The target is a YdhG-like domain-containing protein: MPAQKKLSTVDEYIQSFPKEVQNALGKIRRTLHKAVPGAVETISYGIPCLKVDSRYLVYFAGWKNHISLYPIPSGTPAYRKKIADYVAGKGTLKFPLTESIPLDIVEDTVKLLLKDKKGALY

The starting binder is a nanobody: QVQLQESGGGLVQPGGSLRLSCAASGTTSSYLPMGWYRQAPGKERELVASIFLNSITKYAESVEGRFTISRDNVKNTLYLQMNSLKPEDTAMYYCRDDYWGSWGQGTQVTVSS

Predicted structure:
């Protein structure tokens, strides 16, 4: 195996994938930044992550046939119904590349994660 | 809130093995980073092992090849298998949820002949 390239930026991470995955990751990235102005990008355990106030908020990752988003926030019954087809296990949203990425769900998710983090600071 | 409870510590002879468990409650997220840390008397707390996505692991150089971190997301439990234990491994071992920053109370591991 070639030495695993240390991917230290989200740009480098995204560029390591085929174009279809790059396009999907780009849509996720832009949606997350629009939803959380002032978020800072980093790579944590080799995976793109956004931080707010020095706290980890959301992770997203590319795969051969899907994009994943971690974790799943607390949410209303309406939100849980909206995401039901994308839930993989207890903490992962999985978005197949064979379908349009539901960017409204991505936006709702990160806003709820931010609410969860602010609630934990009480 | 996330609550963490460690177990499995104890007294063991050099060369022996122990398996630590960390039961997590209140957490709803699998695949988030968790880790084991340890603190020996008079020393700073140090990372021993960490895991993300059940497959991306990091180990302190001093334990690599001897310790194995794993996670059971159904039971919401983090494990540390410790083999070939040495007196230098004597410490209080703590479980941590790196996403929320929560610590367990710790479990003592003592390696002595």
């Amino acid at each position: 195996m070639p030495a695993q390239k240390k991917l230290s930026t989200v740009d480098e991470y995204i560029q390591s994938f085929p174009k279809e995955v790059q396009n999907a990751l780009g849509k996720i990235r832009r949606t997350l930044h629009k939803a959380v102005p002032g978020a800072v990008e980093t790579i944590s355990y080799g995976i793109p992550c956004l931080k707010v106030d020095s706290r980890y908020l959301v992770y997203f990752a590319g795969w051969k046939n899907h994009i994943s988003l971690y974790p799943i926030p607390s949410g209303t019954p309406a939100y849980r119904k909206k995401i039901a087809d994308y839930v993989a296990g207890k903490g992962t949203l999985k978005f197949p590349l064979t379908e349009s990425i539901p960017l409204d769900i991505v936006e709702d998710t990160v806003k709820l994660l931010l609410k969860d983090k602010k609630g934990a600071l009480y | 809130q996330v609550q963490l409870q460690e177990s499995g510590g104890g007294l063991v002879q050099p060369g022996g093995s122990l398996r630590l468990s960390c039961a997590a409650s209140g957490t709803t997220s699998s695949y988030l980073p968790m880790g084991w840390y340890r603190q020996a008397p008079g020393k700073e707390r140090e990372l021993v092992a960490s895991i993300f996505l059940n497959s991306i692991t990091k180990y302190a150089e001093s334990v690599e090849g001897r310790f194995t971190i794993s996670r059971d997301n159904v039971k919401n439990t983090l494990y540390l298998q410790m083999n070939s234990l040495k007196p230098e491994d004597t410490a209080m071992y703590y479980c941590r949820d790196d996403y929320w920053g929560s610590w367990g109370q710790g479990t003592q591991v003592t390696v002595s002949s």

The site combines target strands bearing Ile47, Tyr56, Leu57, Tyr59 and Tyr70, loops bearing Tyr45, Pro71 and Lys90, and a helical stretch bearing Asp116, Lys117 and Ala120. The binder's CDR1 and CDR2 gather around target Tyr45, Tyr59 and Tyr70, whose rings offer flat packing surfaces edged with hydroxyl groups. In CDR3, binder Tyr99 reaches between strand and helix, and Trp100 lies against the helix. Numbering is sequential along each chain and follows no antibody scheme.

All structures and outcomes here are computed predictions, with nothing measured in the laboratory. Each mutant is compared with its parent, the best design so far, and every mutation is in the binder.

The first mutant, Ser30→Leu in CDR1, ranks about level with the parent. Ser30 only grazes target Lys90, and the leucine finds no lasting partner, although neighboring binder Tyr31 gains packing against target Gly89. A larger hydrophobic side chain seems to add little when it has nothing to bury against. The parent is retained.

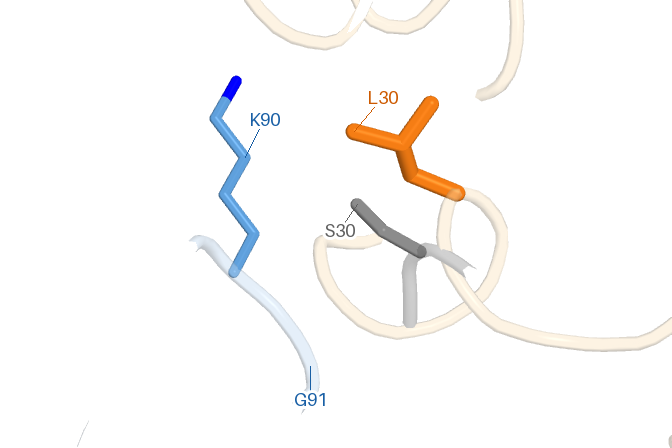
Ser30→Leu, with the old side chain in gray, the new one in orange, and target Lys90 and Gly91 in blue. Only one of the repeated predictions is pictured each time, with dashes for its possible hydrogen bonds; the text counts only contacts that most of the models share.

With Ser29→Ile and Phe52→Tyr together, predicted affinity falls sharply. In the parent, Ser29 brushes target Pro71 and Gly91, while Phe52 in CDR2 nestles against target Tyr45, Ile47 and Tyr59. The mutant cannot be placed reliably on the target. Either the branched isoleucine or the added ring hydroxyl could be hard to accommodate, and the pair does not distinguish them.

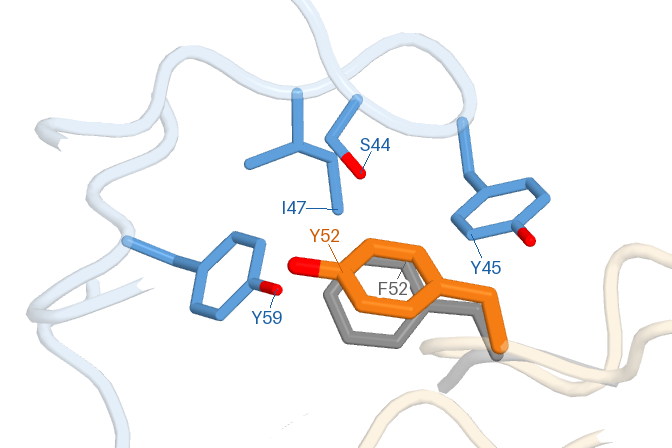
Phe52→Tyr beside target Tyr45, Ile47 and Tyr59.

The mutant combining Leu32→Pro and Ser50→Arg ranks far lower. Leu32 rests on target Pro71, and Ser50 both packs against target Tyr45 and forms a hydrogen bond with it. No convincing complex emerges after the change. Proline restricts the backbone and arginine needs much more room than serine, so each is a plausible source of disruption.

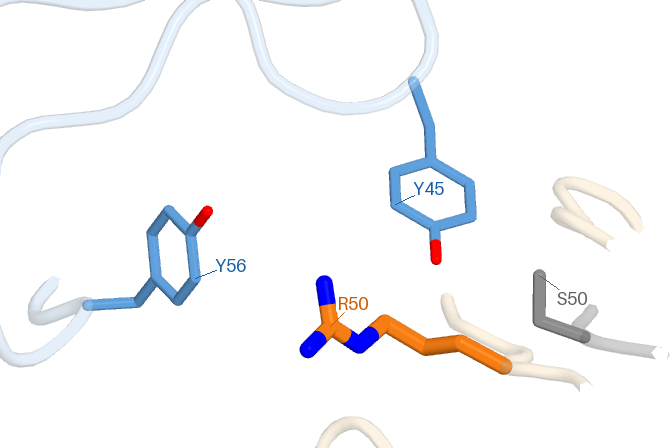
Ser50→Arg near target Tyr45 and Tyr56.

Tyr99→Gly, made alone, causes a large fall in predicted affinity. The parent's tyrosine packs against target Tyr56, Leu57, Pro71 and Lys117. Its side chain also hydrogen-bonds to the backbone of Leu57, and its own backbone to Lys117. Glycine removes the ring and hydroxyl and makes the loop more flexible, and the binding mode becomes uncertain. This single mutation suggests that Tyr99 anchors CDR3.

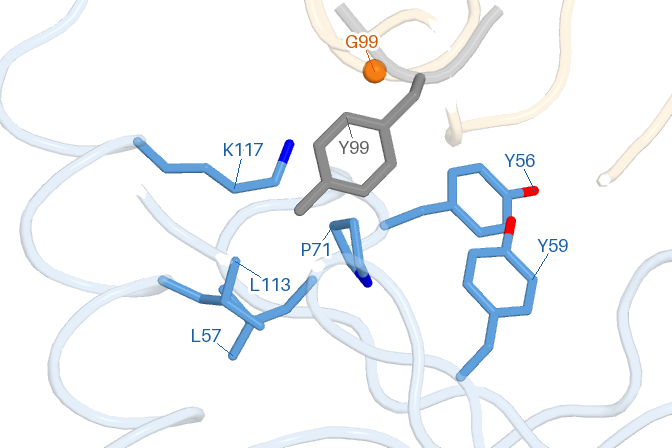
Tyr99→Gly among target Tyr56, Leu57, Pro71 and Lys117.

Pairing Ser30→Gly with Leu53→Arg gives a mutant that ranks far below the parent. Ser30 has only a glancing contact with target Lys90, whereas Leu53 in CDR2 lies against target Tyr70. The mutant has no dependable orientation. Placing a charge at a nonpolar contact may be costly, but a loosening of CDR1 by glycine cannot be excluded.

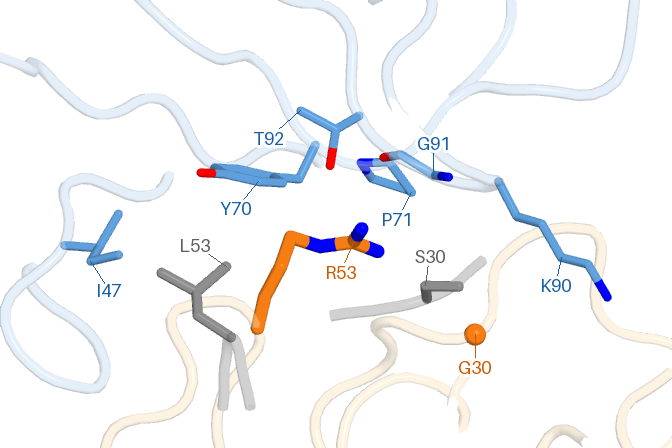
Leu53→Arg and Ser30→Gly, laid onto the parent's pose, near target Tyr70, Pro71 and Lys90.

Ile56→Thr with Tyr99→Gln ranks far lower. In the parent, Ile56 touches target Tyr45 and Ile47, and Tyr99 fills the space by target Leu57 and Lys117; the mutant's contacts cannot be assigned with confidence. Glutamine can form hydrogen bonds but lacks a broad aromatic face. The result fits an anchoring role for Tyr99, although the threonine may contribute.

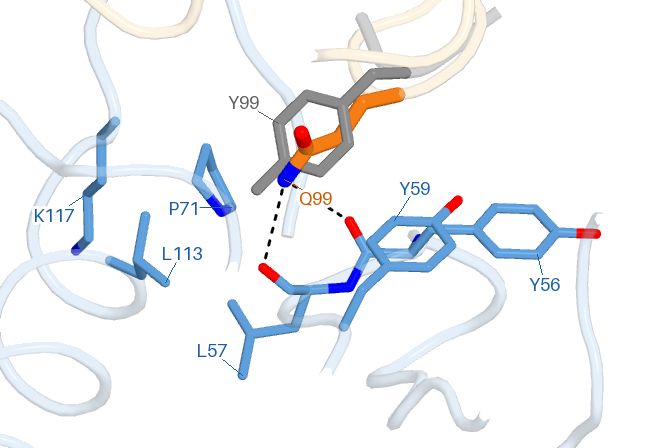
Tyr99→Gln with target Tyr56, Leu57, Pro71 and Lys117.

When Ser30→Trp and Leu32→Trp are introduced, predicted affinity falls. These put the largest side chain at both a marginal contact with target Lys90 and a packing contact with target Pro71. The resulting complex is poorly defined, so crowding of CDR1 against these target loops is only a possible explanation.

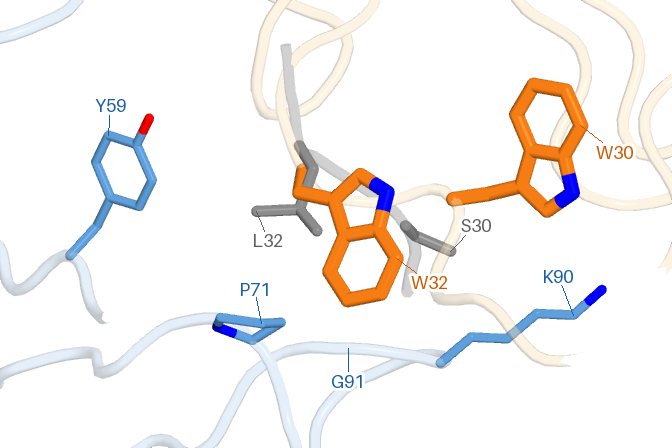
Leu32→Trp and Ser30→Trp near target Tyr59, Pro71 and Lys90.

The single mutation Ile56→Ser leaves the ranking essentially unchanged. The isoleucine's packing against target Tyr45 and Ile47 disappears, and serine makes no persistent contact in its place. A contact can thus appear in a model and yet contribute little to predicted affinity. The starting design remains the parent.

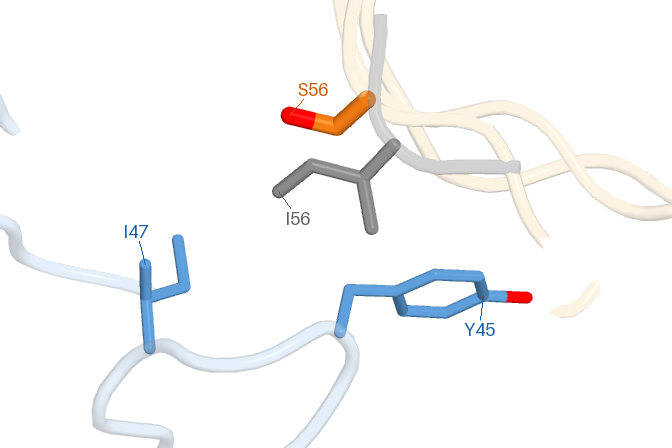
Ile56→Ser beside target Tyr45 and Ile47.

Pro33→Leu together with Phe52→Tyr ranks on a par with the parent. Leu33 keeps the proline's contact with target Tyr59 but loses Tyr45, while Tyr52 keeps target Tyr45 but loses Ile47 and Tyr59. The binder shifts, bringing its Leu32 against target Tyr70 and Gly91 and its framework Asn76 into a hydrogen bond with target Lys90. Gains and losses appear to cancel, and the pair is not kept. Since Tyr52 is tolerated here, its earlier result probably depended on the accompanying residues at binder positions 29 or 33.

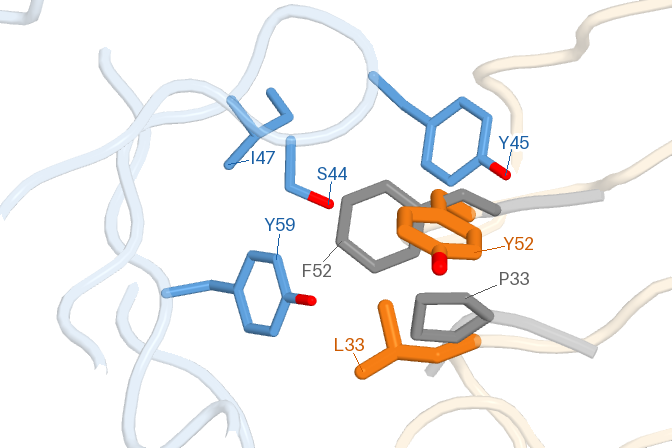
Phe52→Tyr and Pro33→Leu with target Tyr45, Ile47 and Tyr59.

Combining Pro33→Leu with Tyr99→Asn lowers the rank. The parent's Pro33 sits against target Tyr45 and Tyr59, but no trustworthy placement shows what the new residues do. Asparagine is probably too short to span the tyrosine's contacts from target Leu57 to Lys117. That is the likelier cause, since Leu33 was tolerated in another combination.

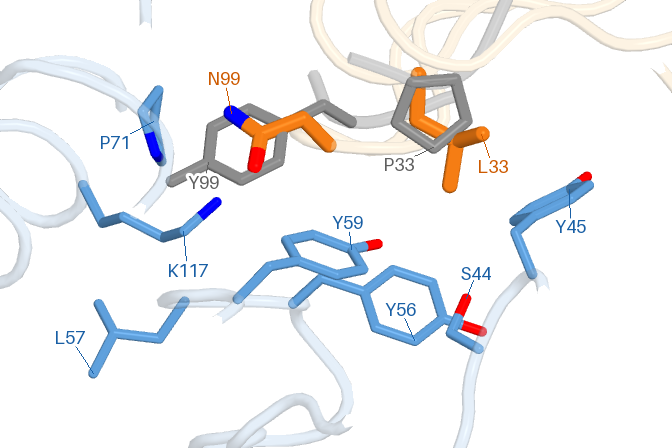
Tyr99→Asn and Pro33→Leu near target Tyr45, Leu57, Tyr59 and Lys117.

With Phe52→Ala alone, predicted affinity rises. Alanine still touches target Tyr45 but gives up Ile47 and Tyr59, and binder Ile56 also loses its contact with Tyr45. Meanwhile binder Ser29 comes to pack against target Tyr70 and Pro71 and hydrogen-bonds to the backbone of target Lys90. Removing the ring may let CDR1 settle more closely, so that the benefit appears away from the mutated residue. This mutant becomes the parent.

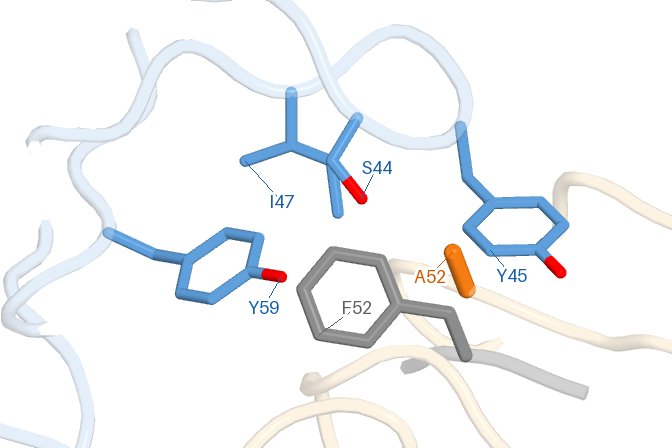
Phe52→Ala beside target Tyr45, Ile47 and Tyr59.

The next mutant carries Pro33→Ile and the reversion Ala52→Phe, and it ranks higher than the new parent. Ile33 packs against target Tyr45 and Tyr59, as proline did. The restored ring regains target Ile47 and Tyr59 alongside Tyr45 and now reaches Tyr70 too. As the binder shifts, Ser29 loses its recent contacts, but Ile56 returns to target Tyr45, Tyr31 packs against target Lys90, and the backbone of framework Asn73 hydrogen-bonds to that lysine.

Both mutations are carried forward. This parent differs from the starting design only by Pro33→Ile, which therefore accounts for the gain over the start. Isoleucine may fit the target tyrosines better, or free the backbone to seat Phe52 differently. Whether phenylalanine outperforms alanine alongside Ile33 is not established by this comparison.

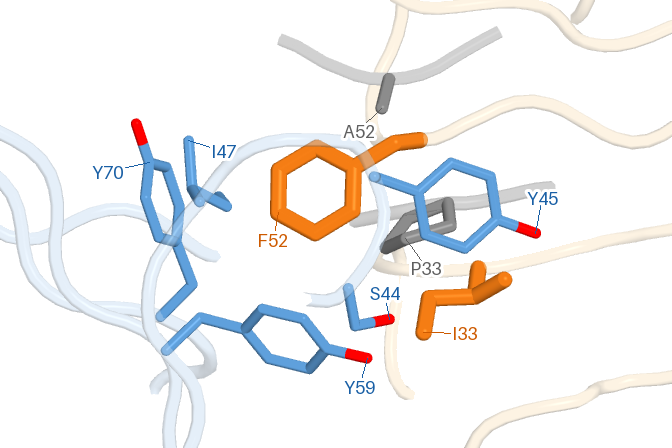
Ala52→Phe and Pro33→Ile among target Tyr45, Ile47, Tyr59 and Tyr70.

Phe52→Tyr with Tyr99→Leu brings a steep fall in predicted affinity. The mutations disturb both the cluster around target Tyr45 and Tyr59 and the CDR3 anchor, and no well-defined complex remains. Leucine is hydrophobic, but it has neither a flat ring nor a hydroxyl for the backbone of target Leu57. Hydrophobicity alone may be insufficient there, though Tyr52 could share the blame.

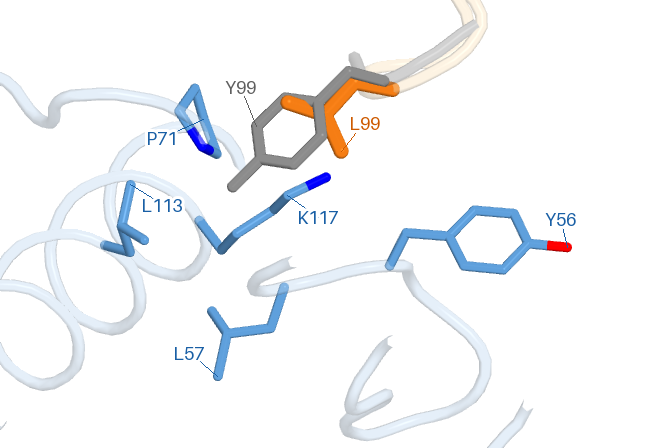
Tyr99→Leu, laid onto the parent's pose, with target Tyr56, Leu57, Pro71 and Lys117.

The double mutant Phe52→Arg and Leu53→Tyr ranks far lower. The parent's Phe52 contacts target Tyr45, Ile47, Tyr59 and Tyr70, and Leu53 adds packing on Tyr70. Arginine brings a charge to this largely nonpolar patch, and tyrosine adds bulk beside it. Either could upset CDR2, but the mutant's position is too uncertain to show how.

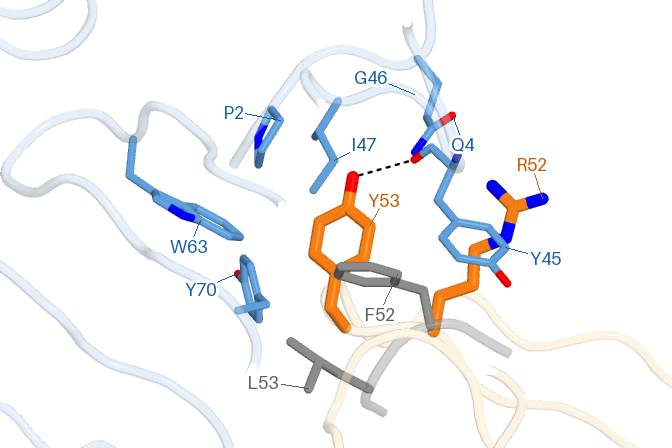
Leu53→Tyr and Phe52→Arg with target Tyr45, Ile47, Trp63 and Tyr70.

Leu32→Met, a conservative exchange, ranks lower. In this parent Leu32 lies against target Tyr59, Tyr70 and Pro71, and methionine touches the same residues. The visible loss is elsewhere, in the packing of binder Ser50 against target Tyr45. The contacts explain the result only partly; branched leucine may hold its place better than the more flexible methionine.

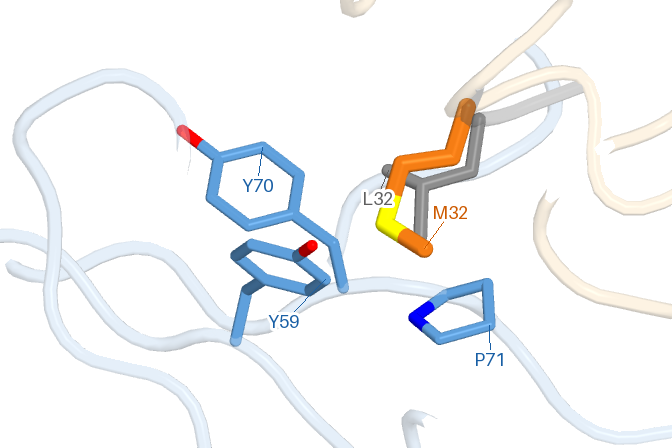
Leu32→Met against target Tyr59, Tyr70 and Pro71.

For Tyr31→Glu with Ile33→Ser, predicted affinity falls. Tyr31 packed against target Lys90, whereas glutamate merely skims the target loop from Ala88 to Thr92 and forms no salt bridge with the lysine. Ser33 still touches target Tyr45 and gains a hydrogen bond to it, but loses Tyr59, and binder Phe52 loses target Tyr70. The new hydrogen bond apparently does not repay the combined loss of packing.

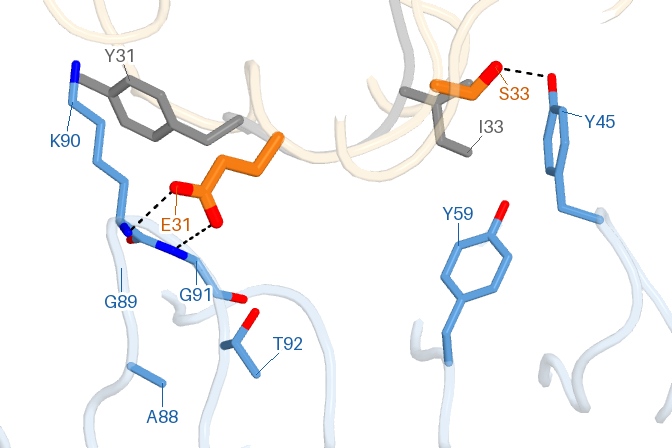
Tyr31→Glu and Ile33→Ser near target Tyr45, Tyr59 and the loop around Lys90.

Asp98→Ile and Gly101→Glu, both in CDR3, give a mutant that ranks higher. Position 98 only brushes target Tyr45, before and after. Gly101 had no stable contact, but Glu101 forms a salt bridge with target Arg55, extending the interface. This charge pair is the most evident explanation, although replacing the aspartate may also help and neither mutation is tested alone. Both pass into the new parent.

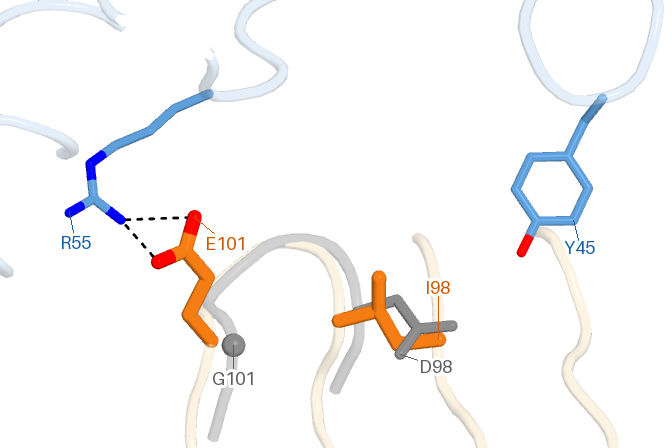
Asp98→Ile and Gly101→Glu with target Tyr45 and Arg55.

Tyr99→Asp with Glu101→Leu ranks far below that parent. Asp99 forms a salt bridge with target Lys117, packs against target Arg55 and Tyr56, and hydrogen-bonds through its backbone to Arg55. However, the tyrosine's contacts with target Leu57 and Pro71 are gone. Leu101 cannot pair with the charge of Arg55 and scarcely reaches it, and binder Trp100 loses target Asp116. The new salt bridge seems a poor exchange for the aromatic anchor and the previous charge pair together.

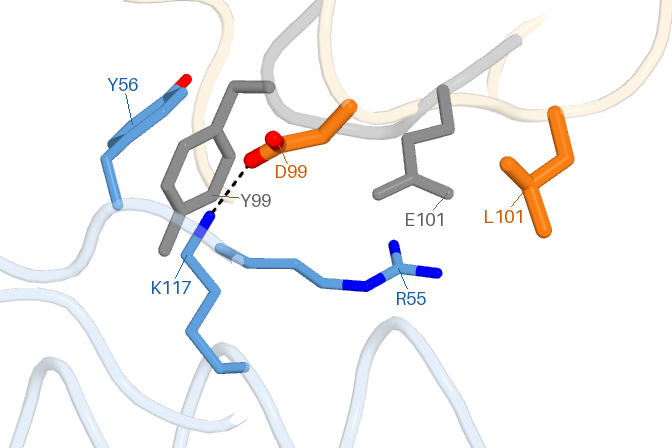
Tyr99→Asp and Glu101→Leu, with the parent laid onto the mutant's pose, near target Arg55, Tyr56 and Lys117.

The best design overall carries Pro33→Ile, Asp98→Ile and Gly101→Glu. It ranks far higher than the starting design, and its interface is predicted with moderate confidence.

Its sequence is: QVQLQESGGGLVQPGGSLRLSCAASGTTSSYLIMGWYRQAPGKERELVASIFLNSITKYAESVEGRFTISRDNVKNTLYLQMNSLKPEDTAMYYCRDIYWESWGQGTQVTVSS

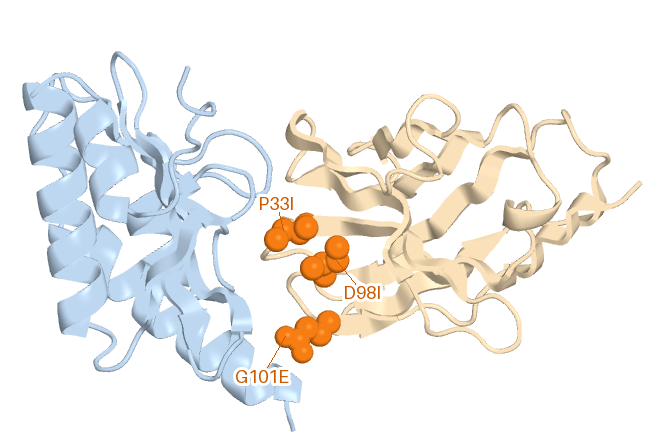
The final complex, with the target in pale blue, the binder in pale orange, and side chains that differ from the start as orange spheres.

For this target, the predictions favor an aromatic anchor in CDR3 and closely fitted nonpolar packing from CDR1 and CDR2. Binder position 99 is best left as tyrosine, whose ring lies among target Tyr56, Leu57, Pro71 and Lys117 while its hydroxyl reaches the Leu57 backbone. Every mutant lacking it ranks lower, although only glycine is tested alone. Beside it, the best design keeps Trp100 on the target helix and presents Glu101 to target Arg55, an acidic residue favored in combination with Ile98.

Against target Tyr45, Tyr59 and Tyr70, the predictions favor branched hydrophobic residues, leucine at binder position 32 and isoleucine at 33. The best design supports these with a small hydrogen-bonding Ser50 and nonpolar Phe52 and Leu53, although the preferred size at 52 may depend on its neighbors. Binder positions 30 and 56 appear less demanding, each accepting a substitution in the starting design with little effect.

The changes to avoid are removal of Tyr99 and replacement of Leu32, even by methionine. On the weaker evidence of double mutants, the predictions also disfavor arginine at binder positions 50, 52 or 53, and polar or charged substitutes that give up packing at 31 and 33.